The target was translation initiation factor 5A.

Target sequence: MTDEGETKKVACSSLKIGSYIVMDGAACKVVDIQVSRPGKHGHAKARITAVGLLDDKKRVEVMPGHDMVDTPIIGKKTAQVLSITGDVANVMDVDTYETFELPIPGELQGQVVEGAQVLYWQVLTERVMKQLK

Starting nanobody, numbered sequentially along the chain: QVQLVETGGGLVQPGGSLRLSCTASGFYFFVYGMNWVRQAPGKGLEWLSGIRDLGDTTYYADSVKGRFTISRDNAKNTLYLQMNSLQPDDTAVYFCARSRYPNFGGDLAYWGQGTQVTVSS

All structures and effects on binding described here were computed predictions, not measurements.

In the first round, the binder replacements F30->N/N103->G appeared to impair predicted binding severely. F30, in CDR1, had rested against target I17 and V31, while N103, in CDR3, had hydrogen-bonded to target Y20 and K29. The variant could not be placed reliably on the target. Losing either the nonpolar cover or the hydrogen bonds may have been responsible, and the starting sequence remained the working design.

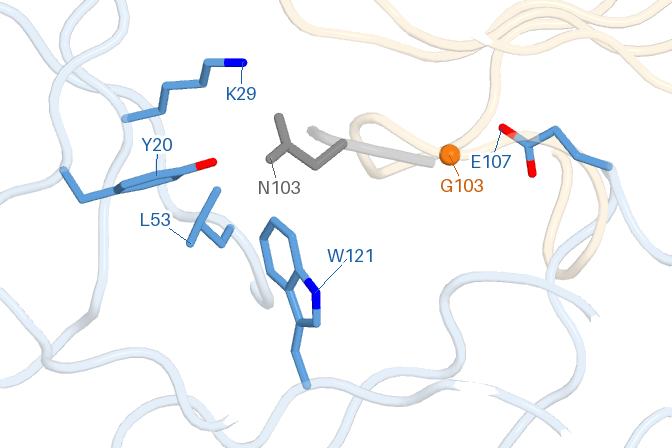
N103->G is overlaid on the earlier pose near target Y20 and K29, with the old side chain gray, the new residue orange and target residues blue. Dashes in these pictures mark polar contacts in a single prediction; some don't hold up in repeat predictions, and the text doesn't count them.

F104->E, in CDR3, was likely a major setback for modelled binding. The phenyl ring had lain against target K130, and the variant had no dependable pose. Although glutamate can pair with lysine, target E107 was also nearby, so an acid may have met repulsion here.

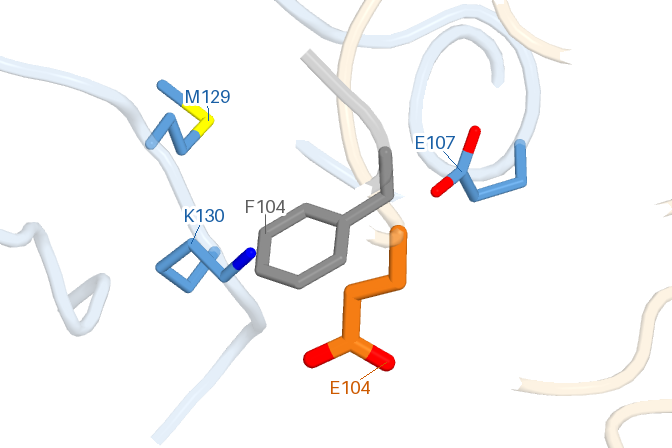
F104->E is shown with target E107, M129 and K130.

Next came R100->Y, also in CDR3, which tended to worsen predicted binding greatly. The arginine had only grazed target D56, so its contacts did not explain why the variant lacked a credible pose.

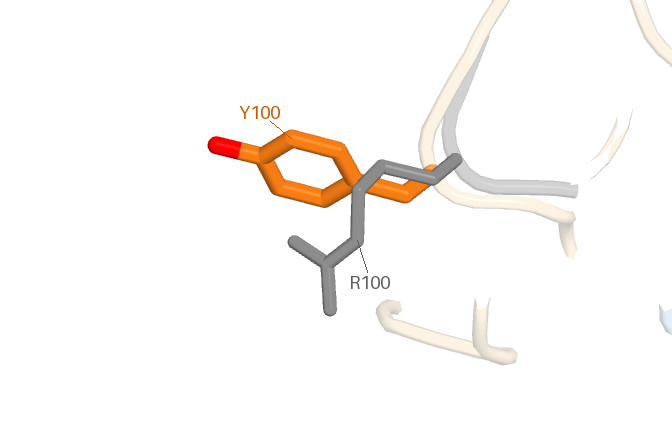
R100->Y is shown with no target residue close enough to draw.

R100->K/Y101->N appeared to impair computed binding. Lysine preserved the positive charge at position 100, whereas asparagine removed a CDR3 ring that had spread across target L53, L54, D55 and D56. With no trustworthy pose and neither replacement tried alone, the loss could not be assigned.

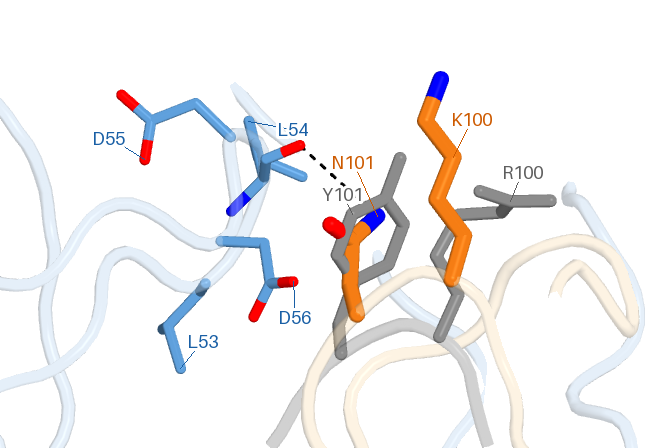
R100->K and Y101->N are shown with target L53 through D56.

F30->Y/V31->Y/Y32->W/G106->D was likely a large step backward in predicted affinity. In CDR1, F30 had touched target I17 and V31, binder V31 had met target K29 and V31, and Y32 had hydrogen-bonded to target D56. In CDR3, G106 had shared a backbone hydrogen bond with the target's own G106. Three larger neighbours may have crowded CDR1, but no reliable complex emerged to confirm this.

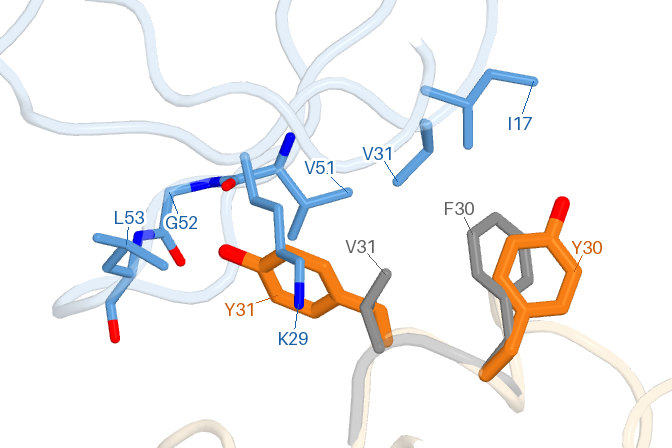
V31->Y and F30->Y are overlaid on the earlier pose near target I17, K29, V31 and V51.

The sixth round brought F104->P, which tended to weaken modelled binding sharply. The ring that had met target K130 was gone, and the pose became uncertain. Proline restricts the backbone and lacks an amide hydrogen, so it may have distorted CDR3.

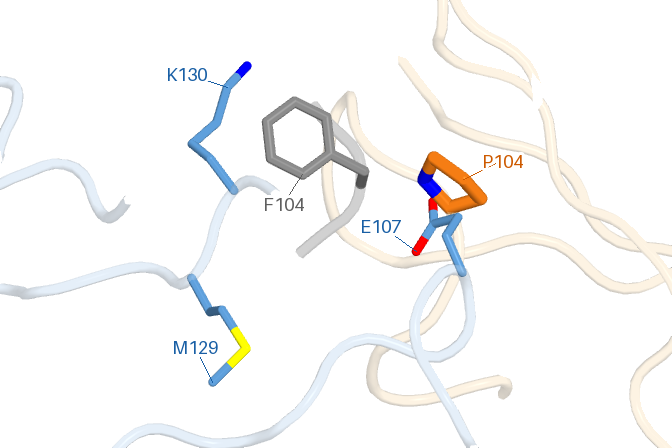
F104->P is overlaid on the earlier pose beside target E107, M129 and K130.

V31->Q appeared to do great harm to predicted binding. The binder's valine had sat against target K29 and V31, and the variant found no convincing position. A polar amide was plausibly a poor match for a valine and the hydrocarbon stem of a lysine.

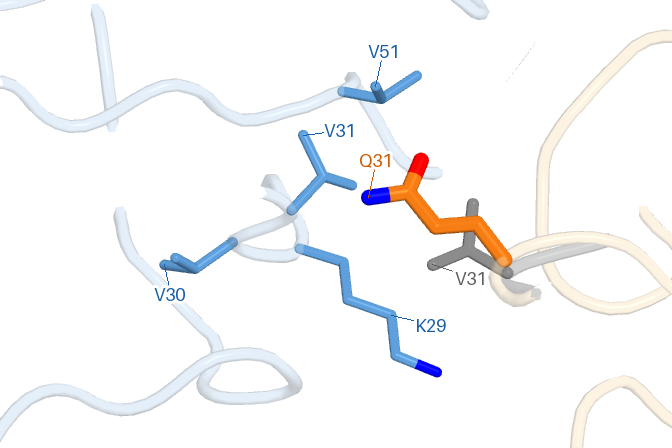
V31->Q is overlaid on the earlier pose beside target K29, V30, V31 and V51.

G33->D/N103->L/F104->P/G106->S was likely a severe setback for computed binding. G33, in CDR1, had just brushed target E107, and the three CDR3 residues had engaged target Y20, K29, K130 and G106. New contacts could not be established. Because the proline had been damaging alone, the round said little about its companions.

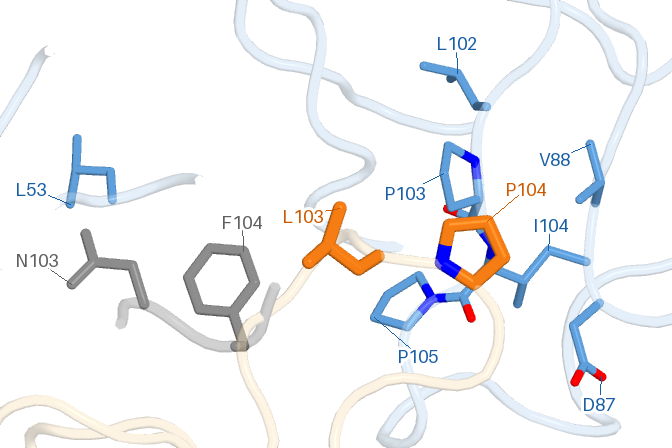
F104->P and N103->L are overlaid on the earlier pose, with target residues including L53, I104 and P105.

Then came F104->P/G106->S, which tended to worsen predicted binding markedly. The original residues had touched target K130 and the backbone of target G106, whereas the variant had no settled pose. Proline again could have accounted for the loss, leaving the serine's effect unknown.

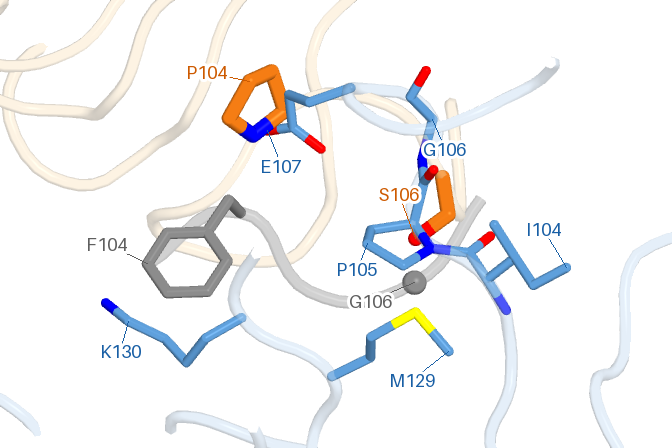
F104->P and G106->S are overlaid on the earlier pose near target G106, E107 and K130.

V31->T/D53->F/R100->N/G106->P appeared to impair modelled binding badly. D53, in CDR2, had formed a salt bridge with target K29, which phenylalanine could not reproduce. Threonine added polarity beside target V31, asparagine removed a charge near target D56, and proline constrained a backbone that had bonded to target G106. Any of these might have contributed to the unreliable pose, and the working design was still the starting one.

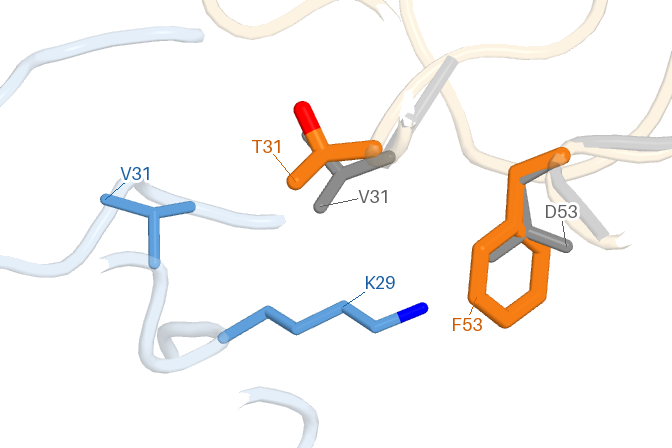
V31->T and D53->F are overlaid on the earlier pose beside target K29 and V31.

V31->I/N103->I was likely an improvement in predicted binding, and it became the working design. I31 kept the valine's contacts with target K29 and V31 and also reached V51. I103 exchanged hydrogen bonds to target Y20 and K29 for packing against Y20 and L53. Nearby, binder P102 gained contact with target D56, while binder Y101 lost target L53. Both isoleucines seemed to suit this largely nonpolar surface, although their contributions were not separated.

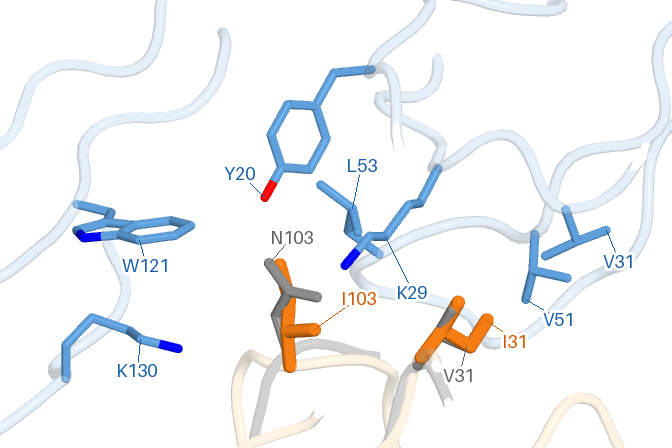
V31->I and N103->I are shown with target Y20, K29, V31, V51 and L53.

The twelfth round brought R98->N/F104->W, which tended to lower computed affinity steeply and was not kept. R98, in CDR3, had formed a salt bridge with target D56, and F104 in the working design had nestled among target L53, W121, V128 and K130. The variant could not be positioned with confidence, perhaps because of the lost charge pair, the bulkier indole, or both.

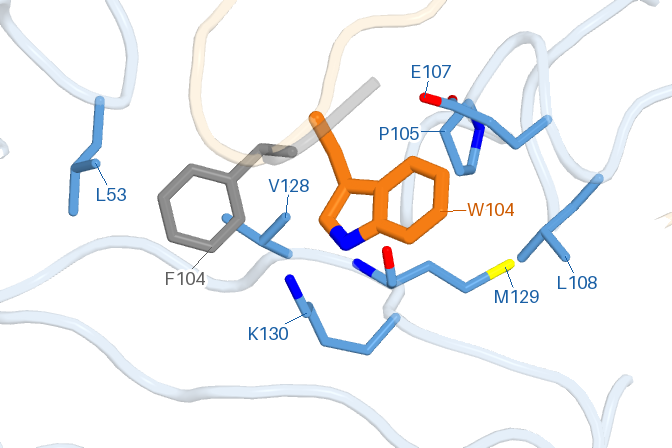
F104->W is shown with target L53, E107, V128 and K130.

L54->D/Y101->N/F104->S/G106->S appeared to improve predicted binding greatly, and all four were carried forward. Binder G106 had by then only skimmed target P105 and G106. Its serine successor hydrogen-bonded to the backbone of target G106 and E107, and also bonded to and lay against E107 itself. N101 traded the tyrosine's contact with target D55 for L53, kept L54, and added a hydrogen bond to that leucine's backbone.

S104 gave up the phenylalanine's packing and made no lasting contact, but binder I103 gained a backbone hydrogen bond with target L53 and packing against L54 and V128. Binder position 54, in CDR2, had no stable contact before or after. Smaller side chains at 101 and 104 may have let CDR3 settle against the target's backbone, though no single replacement could be credited.

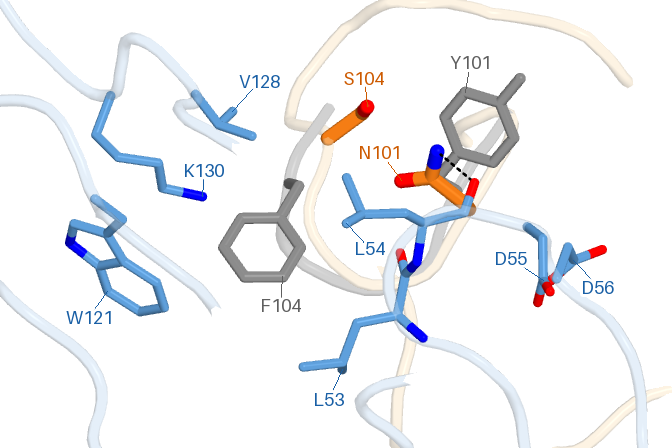
Y101->N and F104->S are shown with target L53, L54, D56, W121, V128 and K130.

Y32->K was likely a major setback for modelled binding and was discarded. The tyrosine had both hydrogen-bonded to and leaned on target D56. Lysine offered a complementary charge, yet gave no dependable pose, suggesting that the ring's shape and the placement of its hydroxyl mattered more.

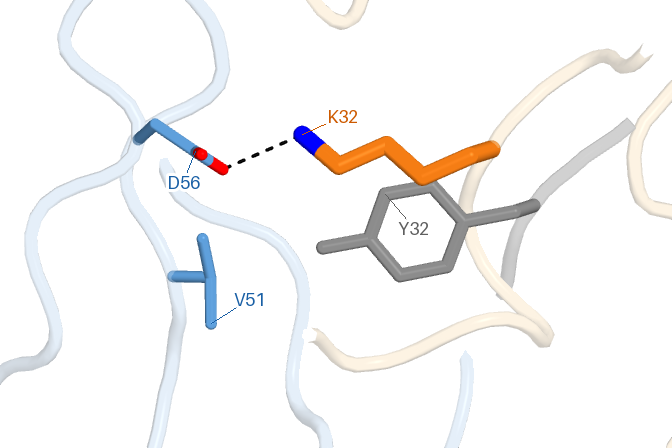
Y32->K is shown with target V51 and D56.

Next came G33->T, which tended to improve predicted binding and entered the working design. Neither residue held a steady contact with the target. Elsewhere, binder R52, Y59 and N101 gained packing against target K130, L108 and D56 respectively, while binder I103 lost target W121. The benefit was presumably indirect, perhaps because threonine stiffened CDR1.

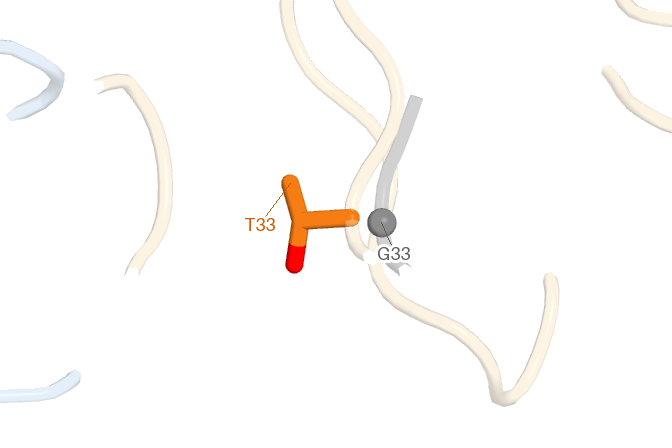
G33->T is shown with no target residue close enough to draw.

The best design overall carried V31->I/G33->T/L54->D/Y101->N/N103->I/F104->S/G106->S. It had a confidently modelled interface and was predicted to bind far better than the starting nanobody.

Final sequence: QVQLVETGGGLVQPGGSLRLSCTASGFYFFIYTMNWVRQAPGKGLEWLSGIRDDGDTTYYADSVKGRFTISRDNAKNTLYLQMNSLQPDDTAVYFCARSRNPISGSDLAYWGQGTQVTVSS

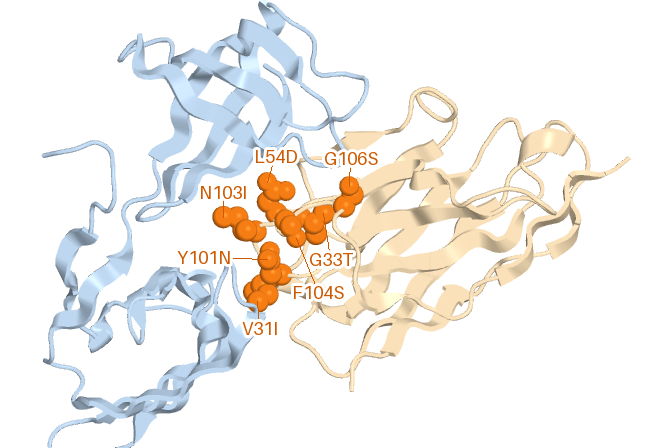
The whole final complex is shown with the target pale blue, the binder pale orange and the side chains that differ from the start as orange spheres.

The predictions favored a nonpolar CDR1 face, with aromatic Y28 and F30 and aliphatic I31 covering target I17, V31 and V51, along with threonine at binder position 33. Polar anchors persisted around it: binder D53 paired with target K29, binder Y32 and R98 held target D56, and binder R52 bonded to target Q131. In CDR3, the preferred combination set nonpolar P102 and I103 against the surface around target L53, with small polar residues at 101, 104 and 106. N101 bonded to the backbone of target L54, and S106 to target E107, which binder W47 and Y59 also flanked.

The predictions disfavored glutamine at binder position 31, lysine at 32, tyrosine at 100, and glutamate or proline at 104, as well as combinations that removed either salt bridge. Close aliphatic packing and short hydrogen-bonding side chains generally fared better on this target than extra aromatic bulk or a new charge placed beside an opposite one.